User: A phenylalanine on one helix of my target, a response regulator from Chitinophagaceae, sits ringed by side chains from three helices of an 87-residue minibinder.

Target: MDEAGKYLNVCEPLNIDKALTNEQIVAAMNTTEKIFLIDDDQFYLFSMKRMIEINQLSKSIIEYKNGLEAITSLKNTLANSSTHDLPDVIFLDINMPIMNGWEFMEAYETMADGIPKSIKIYMVSSSIDENDRKKAKAYKSVTDYIIKPVSIAYLKELLS

Starting binder: NSDEAFYKEIHDALRDLGISDKKAKRFIKIFDRYIDRLARGEGEEALKIANQELEELFGDDDLGEEDFESFMKKLKKQMRKRRRRRQ

Predicted complex (target, then binder):
């Protein structure tokens, strides 16, 4: 699919050395702009950030160490109509202090109809418990339930 | 920089576990290489190499009998303990 993008044509549109191929234009249009990583595990956050950055899977990564910080940020973004600050993707851990992933989803669902873009939410967990998977997928806003660790191959699939 | 702060927390936790400054710094390099290999899609090889490097680093120490994943769990537990004591 060839769509001419604004990413190339800023100052010097006819410089052949700076021209983007159709594949580069399509890839730039498909690149995830902003990701929220919501997890209290510093090692998980570090590894996810490294994978995303090295493979250029997103332009921006925002980390939250509990659900309360993340939901507060989302509420403020909506209150200020700052839709460019909304994420495209959320990776949401379940077991966190202060506000866990279930409590985050309860709060998120109360505001979801007011969000003016599609946000993919992946709940992540070390748990293979089928009840947790079913519970996660019962939320309207949850895209999928993922068992940690998330491989780079799967991460590329989710973020492409 | 947040990477430096995270490495310092690791270093301090390793010191609390009785690991020398020199070995703590070498472990952080092992960890960093492990993460880089994961990011390049070399997951099984990454764990194998990290285990080998950990065994070389700690050798005949009690800690040298743990595999990389078990050692990481111990380190995470120590880091959580340190955060609670600062509060």
């Amino acid at each position: 699919m060839d769509e001419a993008g604004k990413y190339l044509n800023v100052c010097e549109p006819l410089n052949i050395d700076k021209a983007l191929t159709n594949e580069q234009i399509v890839a730039a249009m498909n690149t995830t702009e902003k990701i929220f990583l919501i997890d209290d595990d510093q090692f998980y956050l570090f590894s996810m950030k490294r994978m995303i950055e090295i493979n250029q899977l997103s332009k921006s990564i925002i980390e939250y160490k509990n659900g309360l910080e993340a939901i507060t940020s989302l509420k403020n973004t909506l209150a200020n109509s700052s839709t460019h600050d909304l994420p495209d993707v959320i990776f949401l851990d379940i077991n966190m202090p202060i506000m866990n992933g279930w409590e985050f989803m309860e709060a998120y669902e109360t505001m979801a109809d007011g969000i003016p873009k599609s946000i993919k939410i992946y709940m992540v967990s070390s748990s293979i418990d089928e009840n947790d998977r079913k519970k996660a997928k019962a939320y309207k806003s949850v895209t999928d339930y993922i068992i940690k660790p998330v491989s780079i191959a799967y991460l590329k699939e989710l973020l492409s | 920089n947040s990477d430096e702060a995270f490495y310092k927390e690791i270093h301090d936790a390793l010191r609390d576990l009785g690991i020398s400054d020199k070995k703590a710094k070498r472990f952080i390099k092992i960890f960093d290489r492990y993460i880089d290999r994961l990011a390049r899609g070399e997951g099984e090889e990454a764990l194998k190499i990290a285990n080998q490097e950990l065994e070389e680093l700690f050798g005949d120490d009690d800690l040298g009998e743990e595999d990389f994943e078990s050692f990481m769990k111990k380190l995470k537990k120590q880091m959580r303990k340190r955060r609670r004591r600062r509060q």

What kind of evidence is there for each swap?

Advisor: Every structure and outcome here is computed, with a prediction standing in for any measurement. Each variant is built on the best design so far and judged against it.

User: Binder Phe6, on helix 1, rests against target Gln42, Phe43 and Phe46. Pick the word for the F6Y variant's predicted binding: stronger or weaker?

Advisor: Much weaker. Tyr6 keeps those neighbours and hydrogen-bonds to the backbone of target Gln42 and Phe43, while binder Arg83 loses its hydrogen bond to Gln42. Fitting a hydroxyl into this snug spot may cost more than the new bonds repay.

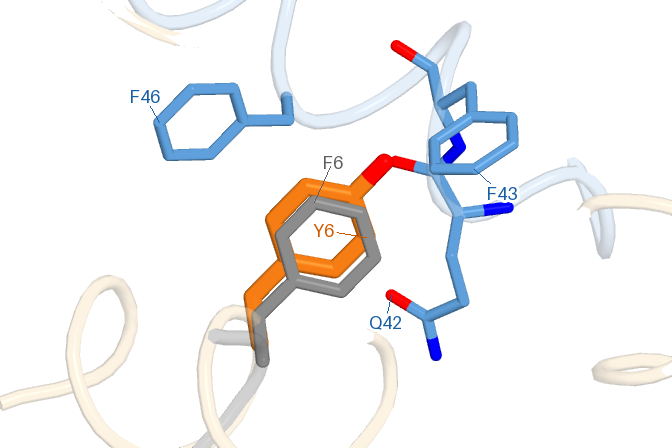
F6Y beside target Gln42, Phe43 and Phe46, with the old side chain gray, the new one orange and target residues blue. Here and below, any dashes link polar atoms that lie close in one sampled model; the text follows the consensus of the predictions, so the two can differ.

User: Binder Glu9, also on helix 1, hydrogen-bonds to target Gln42. Does E9M compromise predicted recognition?

Advisor: No, predicted recognition is essentially unaffected, so Glu9 stays. Met9 only grazes Gln42, which suggests the hydrogen bond is worth little.

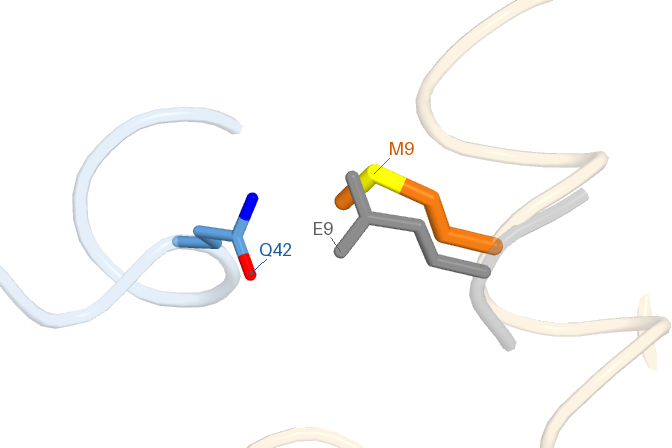
E9M next to target Gln42.

User: Binder Met79, on helix 4, leans on target Phe43. Would M79L, together with E9L at the Gln42 contact, be a step backward?

Advisor: No, the prediction is more like standing still, and neither swap is kept. Leu9 hardly reaches Gln42, and binder Arg83 trades its bond to Gln42 for bonds to target Asp40. Leu79 still meets Phe43, so a similar nonpolar side chain seems adequate there.

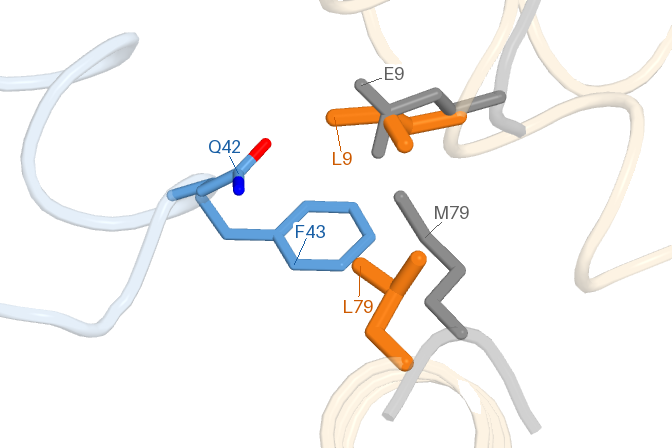
M79L and E9L with target Gln42 and Phe43.

User: Binder Asp3 on helix 1 touches target Phe46, and binder Ile35 on helix 2 lies across target Phe46, Ser47 and Arg50. Does D3M with I35A weaken or strengthen modelled binding?

Advisor: It weakens modelled binding. Met3 still touches Phe46, but Ala35 falls short of Ser47 and Arg50, and binder Tyr7 loses its hydrogen bond to Arg50. Lost packing at 35 is a plausible cause, though the swaps are not separated.

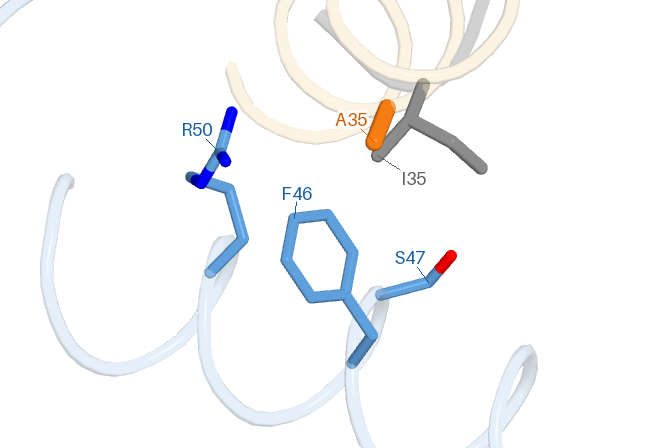
I35A facing target Phe46, Ser47 and Arg50.

User: Binder Lys76, on helix 4, forms a salt bridge with target Asp41 and lies against Phe43. Is the K76P variant expected to gain or lose affinity?

Advisor: It is expected to lose affinity. Pro76 touches Phe43 but has no charge to offer Asp41. Proline also lacks a backbone amide hydrogen and may strain the helix.

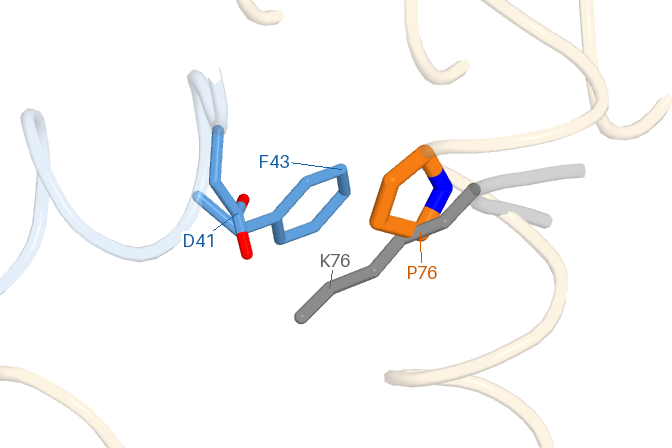
K76P near target Asp41 and Phe43.

User: Binder Phe31, on helix 2, contacts both target Phe43 and Phe46. Is predicted binding stronger or weaker with F31I?

Advisor: Weaker. Ile31 reaches only Phe43 in the model. A broad aromatic ring probably bridges the two target rings in a way that a shorter, branched side chain cannot.

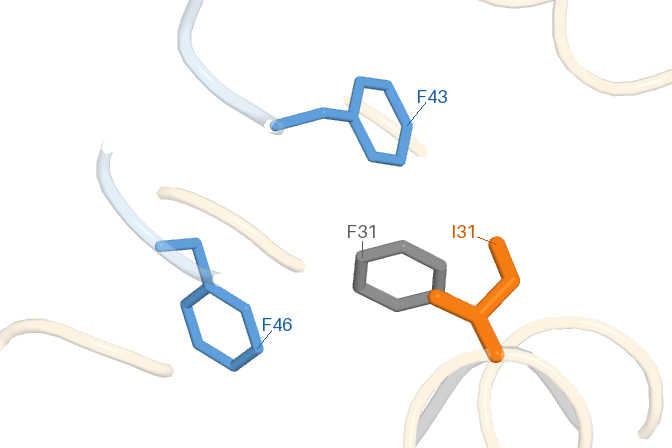
F31I with target Phe43 and Phe46.

User: F6V replaces the binder ring touching target Gln42, Phe43 and Phe46, and M79L alters another Phe43 contact. Does the pair compromise recognition?

Advisor: Yes, predicted recognition is badly compromised. Val6 retains only Phe46, while Leu79 stays on Phe43. Since M79L appears harmless alongside E9L, the missing ring is the likelier cause.

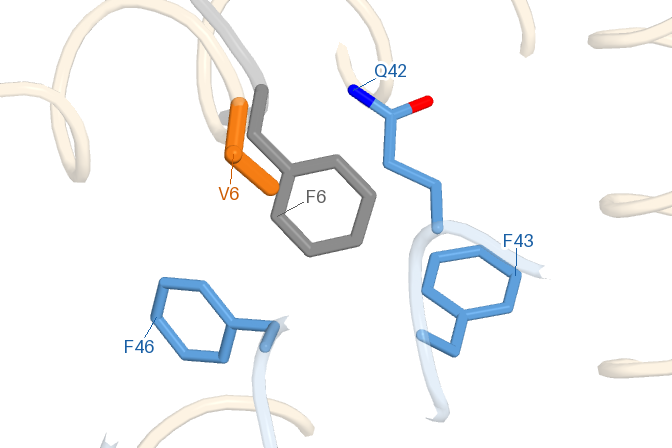
F6V beside target Gln42, Phe43 and Phe46.

User: On binder helix 2, Asp32 makes a salt bridge with target Arg50, and Ile35 covers target Phe46, Ser47 and Arg50. Would D32Y with I35L be a step backward?

Advisor: Yes, computed binding worsens sharply. Tyr32 gives up the salt bridge and settles on Phe46, while Leu35 keeps the same partners. Binder Tyr7 loses both Phe46 and Arg50, and binder Leu38 leaves target Met51. The bulky tyrosine may crowd its neighbours, but either swap could be responsible.

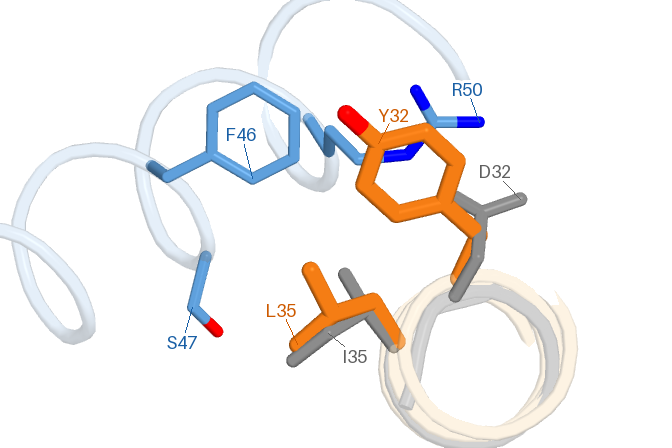
I35L and D32Y facing target Phe46, Ser47 and Arg50.

User: Back to binder Lys76, with its hold on target Asp41 and Phe43. Does K76F weaken or strengthen binding?

Advisor: It greatly weakens predicted binding. Phe76 meets Phe43 without the salt bridge, and binder Ile10, Leu75 and Met79 all lose that ring, although Ile35 gains it. The new side chain seems to disrupt the pocket around Phe43.

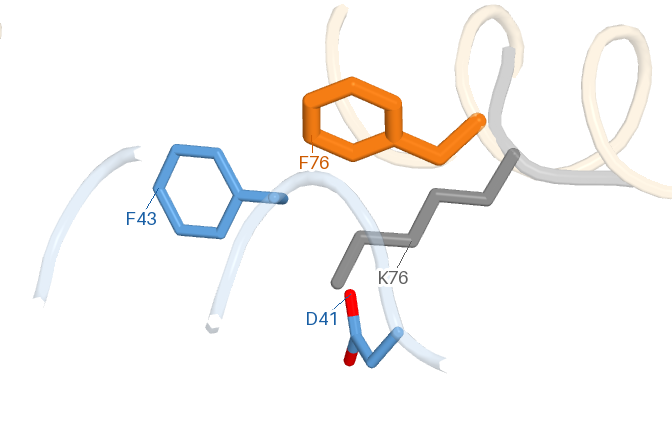
K76F near target Asp41 and Phe43.

User: F6W enlarges the binder ring against target Gln42, Phe43 and Phe46, while K76R changes the partner of target Asp41 and Phe43. Explain whether this variant gains or loses affinity.

Advisor: It loses predicted affinity. Both new residues keep the old contacts, but binder Leu38 parts from target Met51, and binder Arg83 shifts its hydrogen bond from Gln42 to the target's Asp40 backbone. Larger side chains may alter how the binder sits, though this pair alone cannot show which matters.

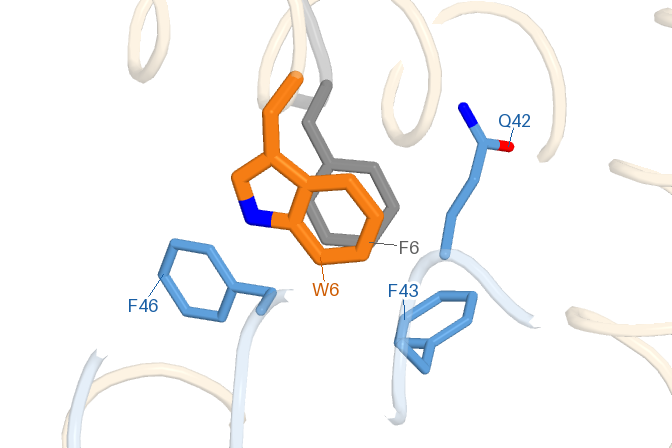
F6W beside target Gln42, Phe43 and Phe46.

User: Binder Asp3 touches target Phe46. Binder Ala39, on helix 2, nestles against target Met51 and Ile54, with a backbone hydrogen bond to Asn55. Is predicted binding stronger or weaker with D3N and A39D?

Advisor: Much weaker in the model. Asn3 stays on Phe46, but Asp39 gives up Ile54 and Asn55 and forms a salt bridge with target Arg50, which loses its bonds to binder Tyr7 and Asp32. A charge probably suits this nonpolar patch poorly and competes for the arginine, though D3N may share the blame.

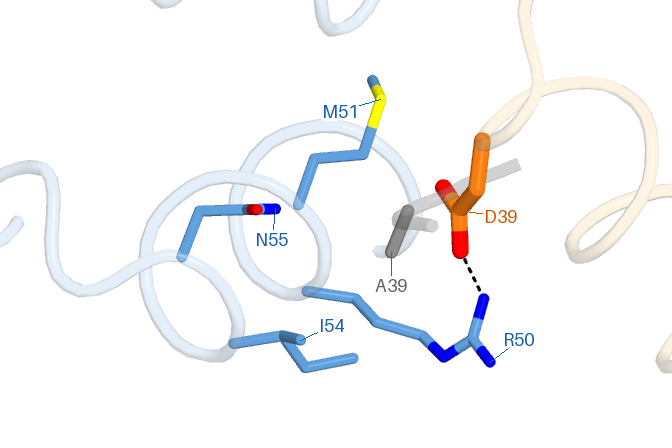
A39D among target Arg50, Met51, Ile54 and Asn55.

User: K76Y puts tyrosine where the binder's lysine meets target Asp41 and Phe43. Does it compromise recognition?

Advisor: Yes, predicted recognition is compromised. Tyr76 touches both residues but forms no salt bridge. A neutral ring is probably a poor substitute for a flexible, positive side chain beside an aspartate.

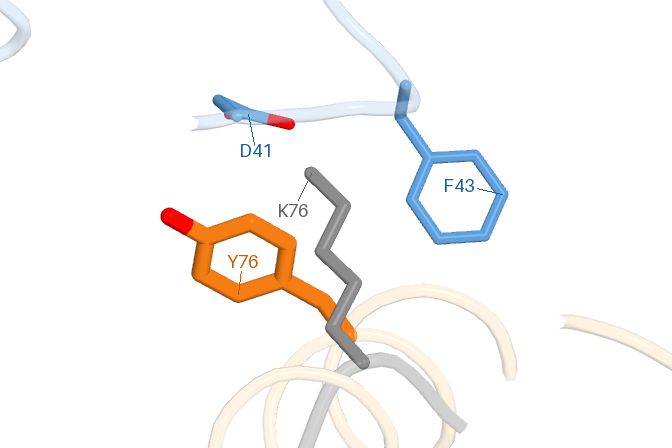
K76Y near target Asp41 and Phe43.

User: Would K76R on its own, at that same contact with target Asp41 and Phe43, be a step backward?

Advisor: No, predicted binding roughly stands still, and Lys76 stays. Arg76 preserves both the salt bridge and the packing, as a long, positive side chain might be expected to. That points to the tryptophan as the likely problem in the F6W and K76R pair.

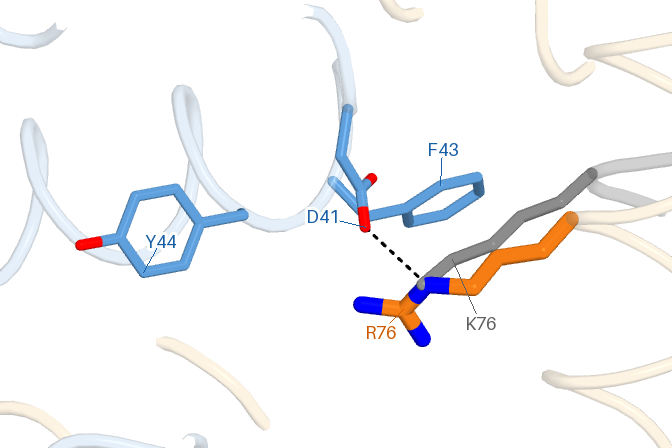
K76R near target Asp41, Phe43 and Tyr44.

User: Binder Asp32 pairs its charge with target Arg50. Does D32V weaken or strengthen binding?

Advisor: It strengthens predicted binding, and this variant becomes the best design so far. Val32 rests on target Phe46, and binder Asp36 picks up target Ile54 while keeping its own salt bridge to Arg50. A compact nonpolar group against the ring may be worth more than a second acid beside the arginine. The contacts explain this only partly, since binder Tyr7, Leu38 and Lys76 lose their respective links to target Arg50, Met51 and Asp41.

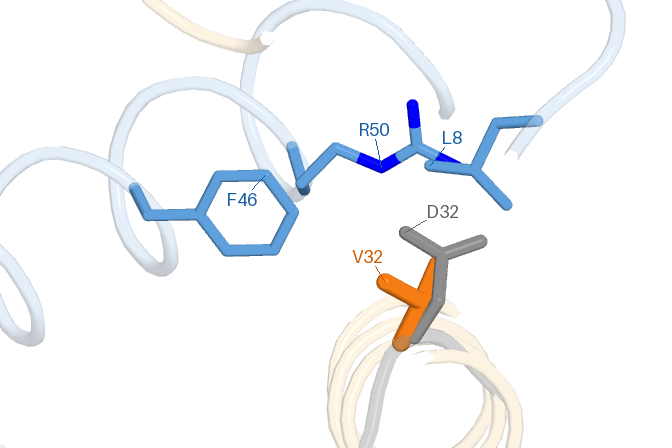
D32V with target Leu8, Phe46 and Arg50, the old binder laid onto the new pose.

User: With Val32 in place, binder Ile35 still spans target Phe46, Ser47 and Arg50, while binder Gly43, on helix 3, has no consistent contact with the target. Does I35V with G43E gain or lose affinity?

Advisor: It gains predicted affinity, and both swaps join D32V in the best design so far. Val35 keeps all three partners, and Glu43 just brushes target Ser151 and Ile152. Binder Asp36 shifts its packing from target Ile54 to Arg50, and binder Lys76 regains its salt bridge to target Asp41. The smaller valine may let helix 2 settle better, or replacing glycine may steady helix 3, but neither swap can be credited alone.

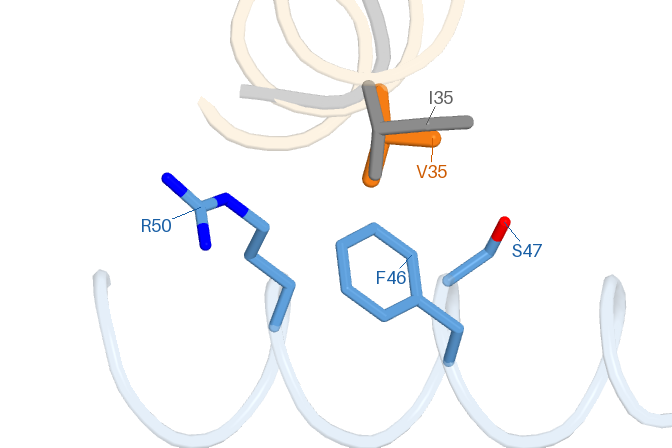
I35V facing target Phe46, Ser47 and Arg50.

User: Binder Asp36 now lies along target Arg50 as well as pairing with its charge, and binder Phe6 still meets target Gln42, Phe43 and Phe46. Pick the word for predicted binding with F6I and D36N: stronger or weaker?

Advisor: Weaker. Ile6 misses Phe43 in the model, and Asn36 offers Arg50 only a hydrogen bond, although binder Asp3 gains a salt bridge to that arginine. Losing the ring, the charge at 36 or both could account for the drop.

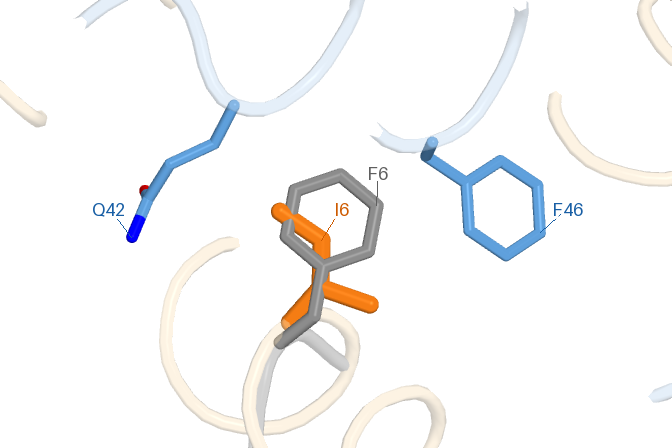
F6I beside target Gln42 and Phe46, the old binder laid onto the new pose.

User: Binder Glu9 still hydrogen-bonds to target Gln42. Does E9L alone compromise recognition?

Advisor: No, computed recognition is about the same, and Glu9 remains. Leu9 makes only glancing contact with Gln42. As with methionine, the hydrogen bond appears dispensable.

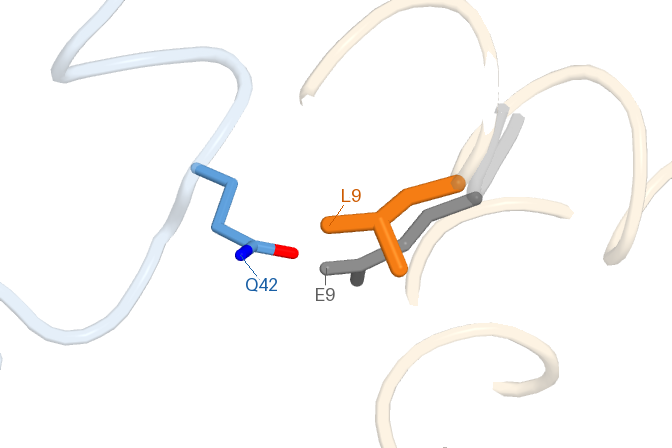
E9L next to target Gln42.

User: Binder Ser2, at the start of helix 1, only skims target Lys49. Would S2T be a step backward?

Advisor: No, predicted binding hardly moves, so Ser2 stays. Thr2 makes no lasting contact with the target, and this position is probably too peripheral for so small a change to matter.

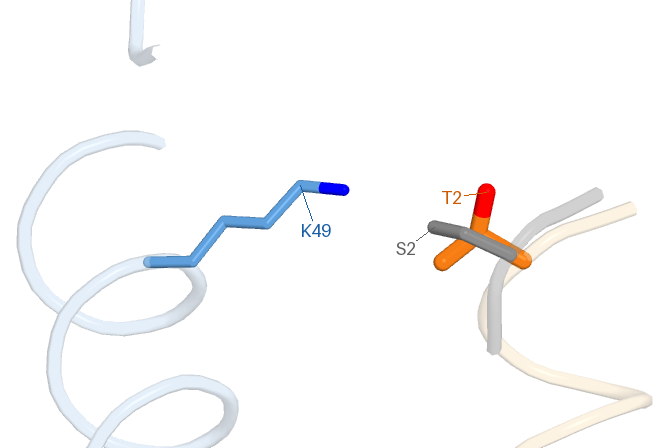
S2T near target Lys49.

User: Which design comes out best overall?

Advisor: The one carrying D32V, I35V and G43E. Its predicted binding is far better than the starting binder's, and its interface is modelled with confidence.

Final binder: NSDEAFYKEIHDALRDLGISDKKAKRFIKIFVRYVDRLARGEEEEALKIANQELEELFGDDDLGEEDFESFMKKLKKQMRKRRRRRQ

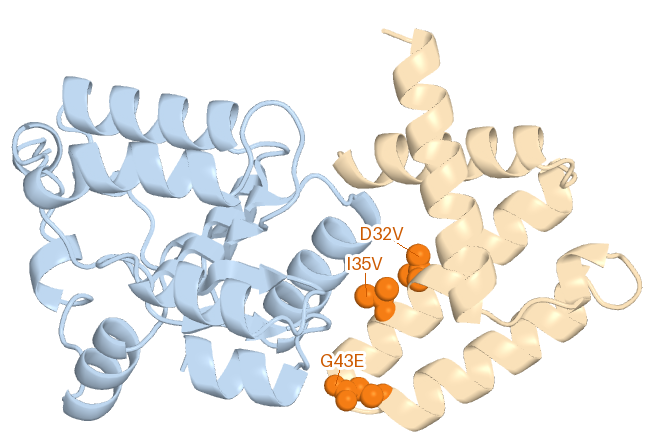
The whole final complex, with the target pale blue, the binder pale orange and the side chains from D32V, I35V and G43E as orange spheres.

User: What does this target want from a binder?

Advisor: The predictions favor a close nonpolar fit around target Phe43 and Phe46. Binder Phe6 and Phe31 each span both rings, and every variant replacing either fares worse. Binder Ile10, Met72, Leu75 and Met79 complete the pocket for Phe43, with leucine apparently acceptable at 79, while Tyr7 helps cover Phe46.

Along binder helix 2, they favor compact side chains: valine at 32, valine at 35 (seen only together with Glu43), and alanine at 39 against target Met51 and Ile54. Complementary charges flank this core, with binder Asp36 facing target Arg50, and lysine or arginine at binder position 76 facing target Asp41. Binder positions 2 and 9 tolerate the swaps tried.

The predictions argue against shrinking, enlarging or adding a hydroxyl to binder Phe6, and against proline or aromatic rings at 76. Tyrosine at 32, alanine or leucine at 35, asparagine at 36 and aspartate at 39 also look unpromising, though each appears only alongside another swap.